The target is caffeoyl-CoA O-methyltransferase from a flowering plant, an enzyme that methylates precursors of lignin. The site is a mostly helical surface near the start of the chain, where leucines and aromatic side chains lie among lysines and exposed loop backbone.

Target sequence: MGTAPDAGQLMAILLKLLNAKKTIEVGVFTGYSLLLTALTIPHDGKIIAMDPDRKAYEVGLPSIKKAGVEHKIDYIESQALPVLDKLLENPSNDGNFDFAYVDADKGNYWNYHERLIKLIKIGGLIIYDNTLWGGTVALPEELVPGPKRKIRQEALAFNKAISSDSRVEISLVSIGDGFTICRRTH

Starting design, a 65-residue minibinder: HPHKILTEKDVDEIVQFFVDAEREFAEKNGDDDDTAKRLVSPEGIKALRKLLKYALEQQGIKIIN

Here is the predicted structure of the unmutated complex.
Amino acid sequence: MGTAPDAGQLMAILLKLLNAKKTIEVGVFTGYSLLLTALTIPHDGKIIAMDPDRKAYEVGLPSIKKAGVEHKIDYIESQALPVLDKLLENPSNDGNFDFAYVDADKGNYWNYHERLIKLIKIGGLIIYDNTLWGGTVALPEELVPGPKRKIRQEALAFNKAISSDSRVEISLVSIGDGFTICRRTH
Amino acid sequence: HPHKILTEKDVDEIVQFFVDAEREFAEKNGDDDDTAKRLVSPEGIKALRKLLKYALEQQGIKIIN
């Protein structure tokens, strides 16, 4: 939790610096980051949120309603790739979003990136959470617990791919389990 | 433009929801016992509450006793 609040504070600052109004959230779970985003963007801001686990979202929904920000949220019960592909079918969505936050399955982070980079405006941000994965990316593989090795490999692959993407500027921040700030440049 | 009012108890309930959700997720995933304890520590809960209360206030929500 101390890790998550630090990352949430940084996210809120970035949203405010951007004056972000239209955002995307890939991975919602029970809605902590979603609630924080909704509380940070302007009254007329909008969030397109996608997660196949409606049950988890519905557990957090009373808190979102109590906070008075449900009207900002368009929650879509779906895997993210079909939703992102659908958004790209409408050219008016190209470069039309200010900010995206990704906290989902690491093996798809690059697939999300290839879609999000087209949806996010030039100068906009994409945040990828959990890209350091509890520090395991710095350890030799044999020292990583077996259940975490696949996720570690996925995080390393993503970090390599995004560091080579000439369309973005990146900063990997050691807040939480790794917070990669990605700014679209062209 | 109407202002929404919440109590300190309302803030506590929102915080408790996320603490409970993190505990349940960590327990379901087994070998994350240390992670669950870190995520819901007294220090973590206090930090979450401070961040959430600030975000609520920034939206114009008044927090009363």
């Amino acid at each position: 939790m101390g890790t998550a609040p630090d990352a949430g504070q940084l996210m809120a600052i970035l949203l405010k610096l951007l004056n972000a109004k239209k955002t995307i959230e890939v991975g919602v779970f029970t809605g902590y980051s979603l609630l924080l985003t909704a509380l940070t963007i302007p009254h007329d801001g909008k969030i397109i949120a996608m997660d196949p686990d409606r049950k988890a979202y519905e557990v957090g929904l009373p808190s979102i309603k109590k906070a008075g920000v449900e009207h900002k949220i368009d929650y879509i019960e779906s895997q993210a790739l079909p939703v992102l592909d659908k958004l790209l079918e409408n050219p008016s969505n190209d470069g039309n979003f200010d900010f995206a936050y990704v906290d989902a399955d690491k093996g798809n982070y690059w697939n999300y990136h290839e879609r999000l980079i087209k949806l996010i405006k030039i100068g906009g941000l994409i945040i990828y959470d959990n890209t350091l994965w509890g520090g395991t990316v710095a350890l030799p593989e044999e020292l990583v617990p077996g259940p975490k090795r696949k996720i570690r490999q996925e995080a390393l692959a993503f970090n390599k791919a995004i560091s080579s993407d000439s369309r973005v500027e990146i900063s990997l921040v050691s807040i939480g389990d790794g917070f990669t700030i990605c700014r679209r440049t062209h | 433009h109407p202002h929404k009012i919440l109590t300190e108890k309302d803030v506590d309930e929102i915080v408790q929801f996320f603490v409970d959700a993190e505990r349940e997720f960590a327990e379901k995933n087994g070998d994350d016992d240390d992670t669950a304890k870190r995520l819901v520590s007294p220090e973590g809960i206090k930090a979450l509450r401070k961040l959430l209360k600030y975000a609520l206030e920034q939206q114009g929500i008044k927090i009363i006793n």

All structures and effects described here come from computation, and none is confirmed by experiment. Each step alters the best design so far and is compared with it. Substitutions are always in the binder, and the residues they contact are the target's.

## Step 1: Position 13

The first substitution is glutamate 13 to aspartate, where the glutamate forms a salt bridge with the target's Lys66. Predicted affinity is essentially unchanged, and glutamate stays. The shorter aspartate hardly reaches the lysine, suggesting that this bridge contributes little.

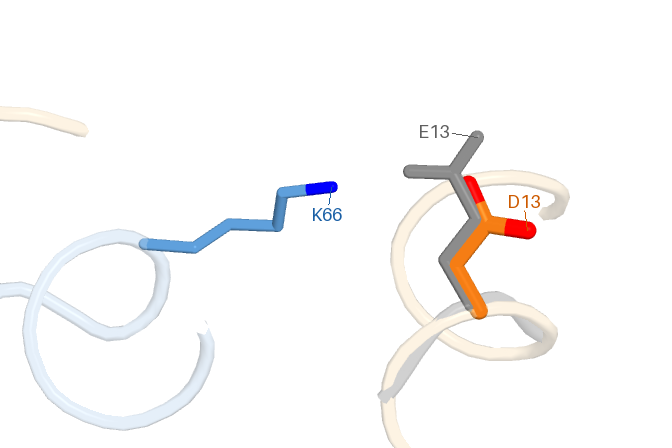
Glutamate 13 to aspartate beside Lys66, with the old side chain gray, the new one orange and target residues blue. Throughout, dashed lines are the polar contacts of just the one model drawn; the description keeps to bonds found in a majority of the models.

## Step 2: Positions 58 and 59

Glutamine 58 to tyrosine is paired with glutamine 59 to arginine. The binder's Gln58 grazes Lys16, while its Gln59 rests on Leu39 and hydrogen-bonds to Lys72 and the backbone of Leu39 and Ile41. The pair is strongly disfavored by the calculation and is dropped. No reliable bound arrangement emerges. Arginine near Lys72 may be repelled, but either substitution could be responsible.

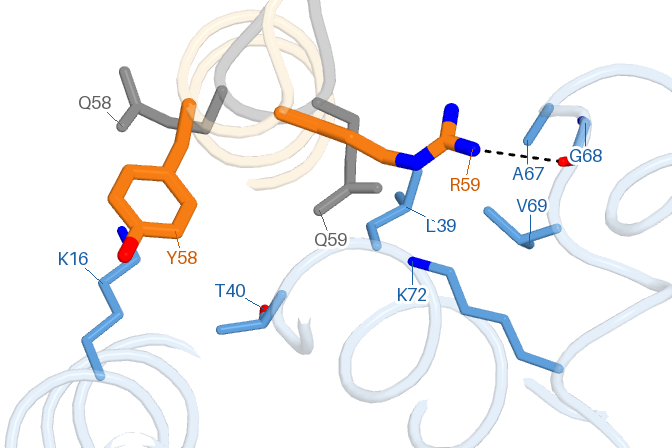
Glutamine 58 to tyrosine and glutamine 59 to arginine near the target's Lys16, Leu39 and Lys72.

## Step 3: Positions 25 and 59

Phenylalanine 25 to arginine alters a contact with the target's Phe29, and glutamine 59 to histidine replaces the same hydrogen-bonding glutamine. The design comes out ahead in the prediction, and both are kept. Arginine still lies against Phe29, while histidine gives up the hydrogen bonds and sits on Leu39 and Val69. The binder's Phe18 also gains Thr30 and Gly60 as neighbors. Better packing may outweigh the lost bonds, though the credit cannot be divided.

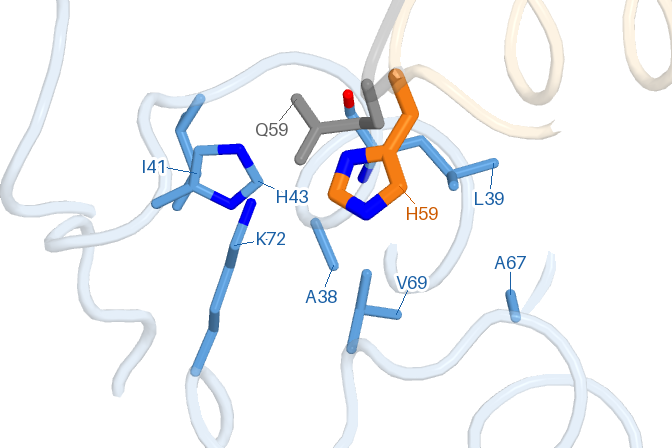
Glutamine 59 to histidine near the target's Leu39, Val69 and Lys72.

## Step 4: Positions 38, 39 and 59

This step combines arginine 38 to leucine, leucine 39 to methionine and histidine 59 to proline. The binder's Arg38 has no steady partner, its Leu39 brushes Ala4, and its His59 covers the target's Leu39 and Val69. Predicted affinity decreases sharply, so all are discarded. The model cannot place the binder with confidence. Proline, which disrupts helices, is a plausible but unproven cause.

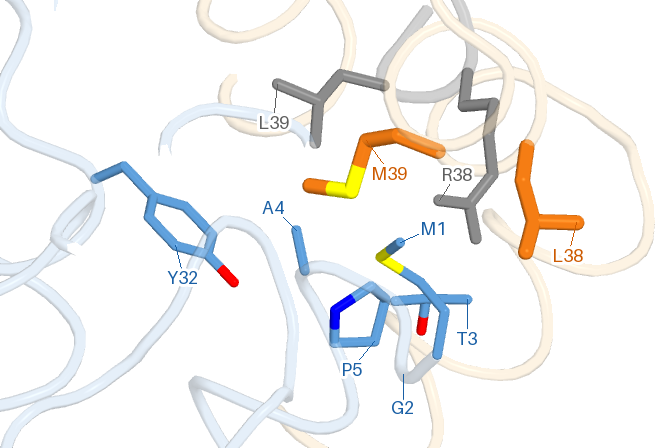
Arginine 38 to leucine and leucine 39 to methionine near the target's Thr3 and Ala4.

## Step 5: Positions 4 and 48

Lysine 4 to arginine changes a loop residue touching Ala67, and leucine 48 to asparagine changes a third-helix residue touching Tyr32. Together they are expected to enhance affinity and are carried forward. Arginine lies against Gly68, while asparagine contacts Pro5 and Tyr32, hydrogen-bonding to the tyrosine through both side chain and backbone. Satisfying the tyrosine's hydroxyl may help, although arginine could contribute too.

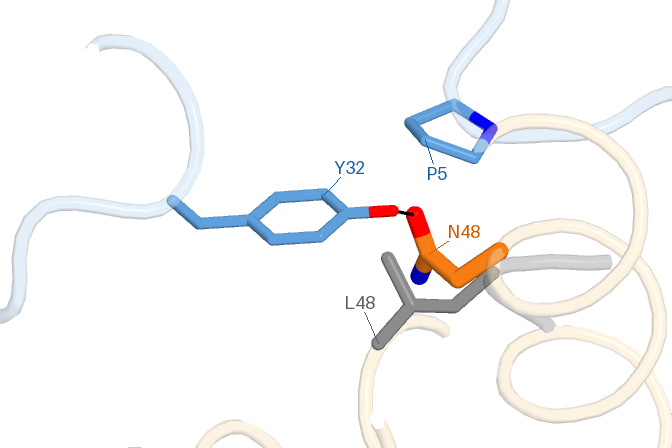
Leucine 48 to asparagine beside the target's Pro5 and Tyr32.

## Step 6: Position 56

Leucine 56 to glutamine replaces a third-helix side chain resting on the target's Leu39. This is predicted to impair binding severely, and leucine stays. Glutamine makes only a glancing contact there, and the binder's Phe18 and Leu52 both lose Leu35. Despite new contacts from the binder's Arg4 and Leu6, the polar amide probably unsettles the hydrophobic center.

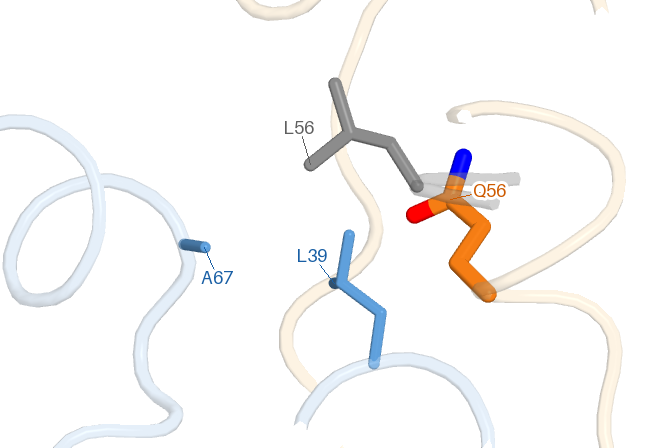
Leucine 56 to glutamine near the target's Leu39 and Ala67.

## Step 7: Positions 14, 35 and 47

The substitutions are isoleucine 14 to lysine, threonine 35 to histidine and alanine 47 to valine. The isoleucine contacts Ser63 and Lys66, the threonine hydrogen-bonds to Asp177, and the alanine meets Pro5. The design comes out far behind in the prediction and is set aside. With no dependable complex to inspect, charge repulsion at Lys66 and crowding at Pro5 remain conjectures.

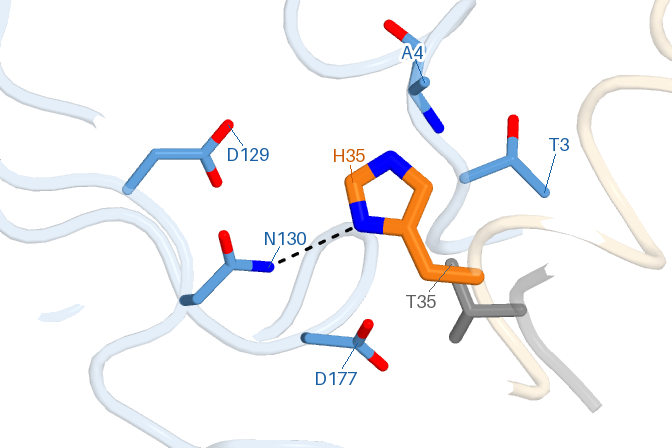
Threonine 35 to histidine near the target's Asp129, Asn130 and Asp177.

## Step 8: Positions 21 and 56

Alanine 21 to leucine enlarges a residue touching Thr30, while leucine 56 to valine shortens one touching the target's Leu39. The combination is expected to reduce affinity greatly, and neither is kept. The new leucine reaches Thr30 and Val59, and valine still meets Leu39, but the binder's Ile61 loses Ala67. Valine's shorter reach and poorer fit in helices may matter, though its effect is not isolated.

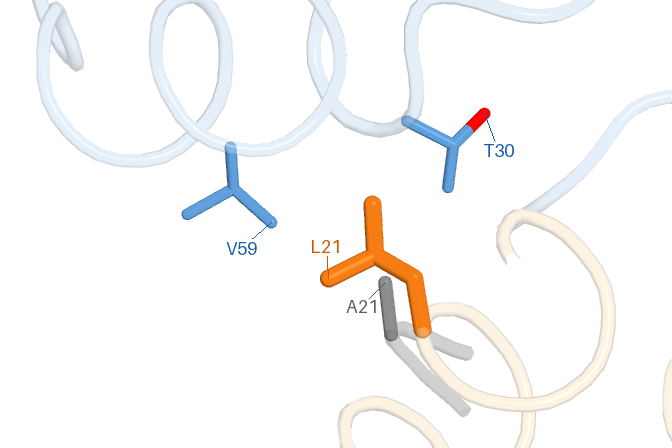
Alanine 21 to leucine beside the target's Thr30 and Val59.

## Step 9: Position 44

Glycine 44 to asparagine adds a side chain at a third-helix position with no steady target contact. Predicted affinity increases, and the substitution is retained. Asparagine hydrogen-bonds to the backbone of Thr3, probably anchoring that loop. The binder's Glu13 loses its bridge to Lys66 and its Thr35 loses the bond to Asp177, so neither seems essential.

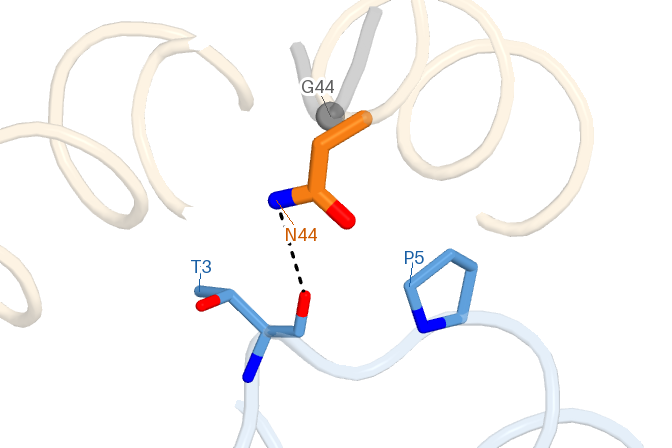
Glycine 44 to asparagine near the target's Thr3 and Pro5.

## Step 10: Positions 31, 39 and 47

Aspartate 31 to glutamate accompanies leucine 39 to isoleucine and alanine 47 to glycine. The aspartate skims Trp133 and Lys148, the leucine skims Thr3, and the alanine sits against Pro5. The set is favored by the calculation and is adopted. The new residues only brush Trp133, Thr3 and Pro5, respectively, so the contacts do not explain the gain.

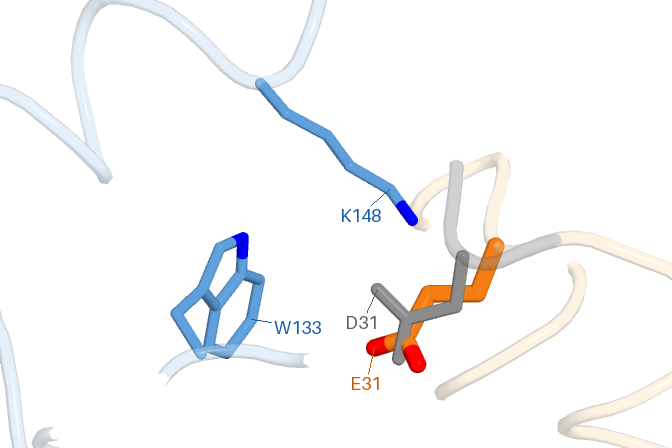
Aspartate 31 to glutamate near the target's Trp133 and Lys148.

## Step 11: Positions 14 and 17

In the first helix, isoleucine 14 to methionine is joined by phenylalanine 17 to threonine. The isoleucine now touches Ser63, and the phenylalanine covers Val59 and Gly60. The pair is predicted to improve binding and is carried forward. Methionine spans Ser63 and Lys66, while threonine retains only Val59. A flexible chain with a smaller neighbor may fit this helix face better.

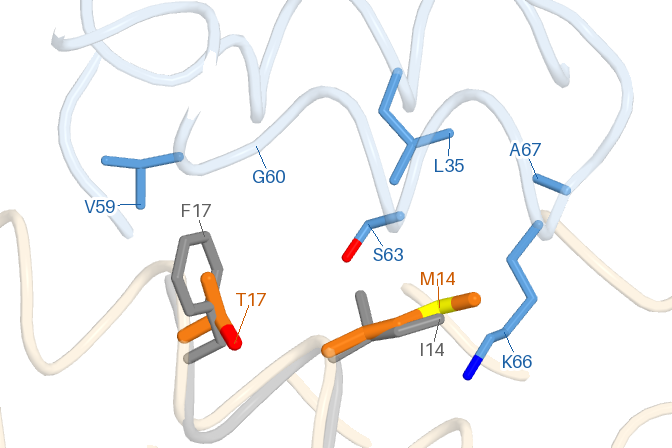
Isoleucine 14 to methionine and phenylalanine 17 to threonine near the target's Val59, Ser63 and Lys66.

## Step 12: Positions 13 and 21

Glutamate 13 to aspartate returns, now with alanine 21 to arginine. The glutamate grazes Lys66, and the alanine now touches Phe29. The calculation shows no clear preference, and neither is adopted. Aspartate has no steady partner. Arginine spreads over Phe29, Thr30 and Val59, but the binder's Thr17 loses Val59, perhaps offsetting the added contact.

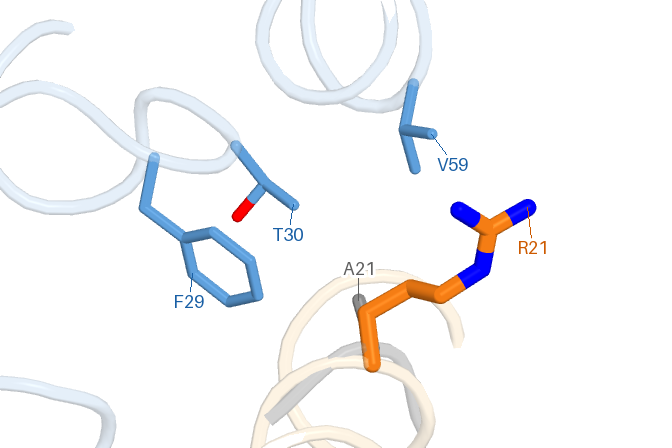
Alanine 21 to arginine beside the target's Phe29, Thr30 and Val59.

## Step 13: Positions 4 and 55

Arginine 4 to lysine alters a contact with Ala67 and Gly68, and alanine 55 to leucine alters one with the target's Leu39. Predicted affinity holds about level, so the best design so far stands. Lysine hydrogen-bonds to the backbone of Lys66, and leucine reaches Ala12, Leu36 and Leu39. The binder's Leu51 loses Leu36, however, and its Leu6 and Asp10 stop packing against Lys66, so gains and losses may cancel.

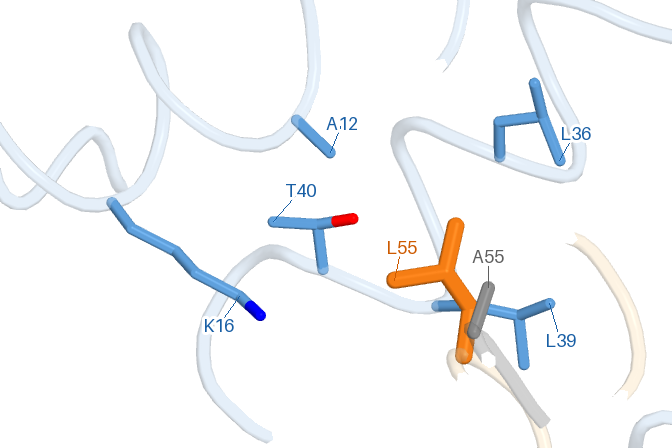
Alanine 55 to leucine near the target's Ala12, Leu36 and Leu39.

## Step 14: Positions 13 and 19

Glutamate 13 to alanine removes a carboxylate barely reaching Lys66, and valine 19 to isoleucine enlarges a residue against Thr3. The design comes out about even in the prediction, and neither is kept. Alanine has no steady contact and isoleucine still meets Thr3, suggesting that both positions are tolerant.

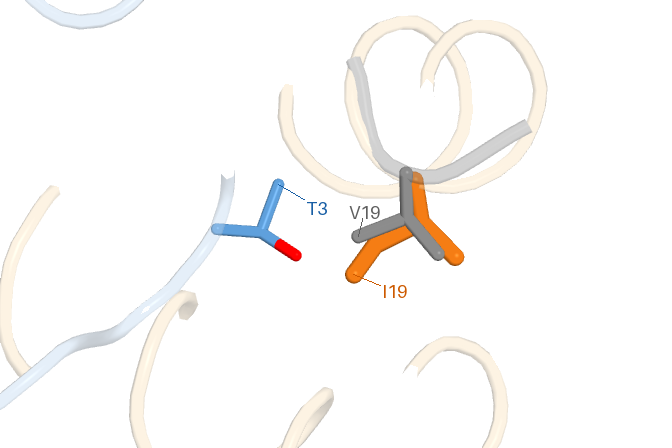
Valine 19 to isoleucine beside the target's Thr3.

## Step 15: Position 18

Phenylalanine 18 to threonine replaces a ring lying among Thr30, Gly31, Tyr32, Leu35, Gly60 and Ser63. The substitution is expected to reduce affinity, and phenylalanine stays. Threonine keeps only Tyr32, probably leaving a hollow unfilled, even though the binder's Glu22 gains contact with Phe29.

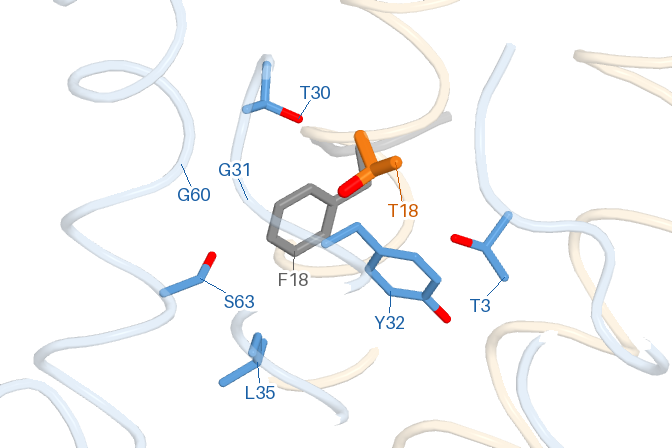
Phenylalanine 18 to threonine among the target's Thr30, Tyr32, Leu35 and Ser63.

## The resulting design

The best design overall comes from step 11 and includes the substitutions of steps 3, 5, 9 and 10. It is confidently modelled and comes out far ahead of the start in the prediction.

Final sequence: HPHRILTEKDVDEMVQTFVDAERERAEKNGEDDDTAKRIVSPENIKGNRKLLKYALEQHGIKIIN

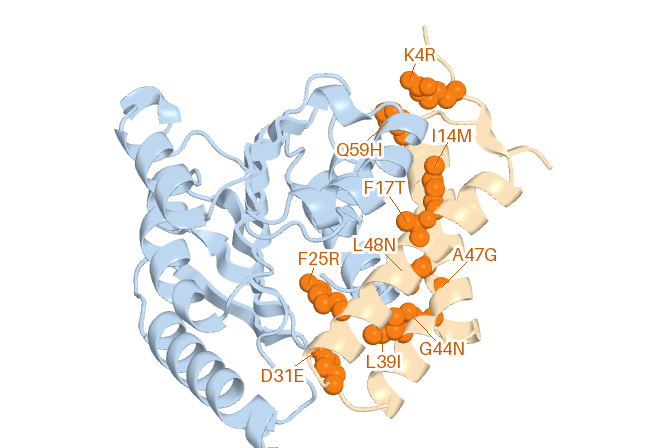
The final complex, with the target pale blue, the binder pale orange and side chains that differ from the start as orange spheres.

The predictions favor a hydrophobic center with hydrogen bonds at its edge. The binder's Phe18 supplies a large ring beside the target's Tyr32 and Leu35, and its Leu56 supplies a nonpolar partner for the target's Leu39, with the binder's Leu51 and Leu52 covering Leu36 and Leu35. Asparagine at binder position 44 is favored for bonding to the backbone of Thr3.

Other preferences rest on combined substitutions: the binder's Asn48 bonding to Tyr32, its Met14 along Ser63 and Lys66, its small Thr17 at Val59, its Arg25 on Phe29 and its His59 on Leu39 and Val69. Binder position 13 appears not to need its charge, and extra bulk at 19, 21 or 55 brings no predicted gain in the combinations tried.

The clearest things to avoid, by these predictions, are a small side chain at binder position 18 and a polar one at 56. Valine at 56, proline or arginine at 59 and lysine at 14 are also suspect, though each is tested only alongside other substitutions.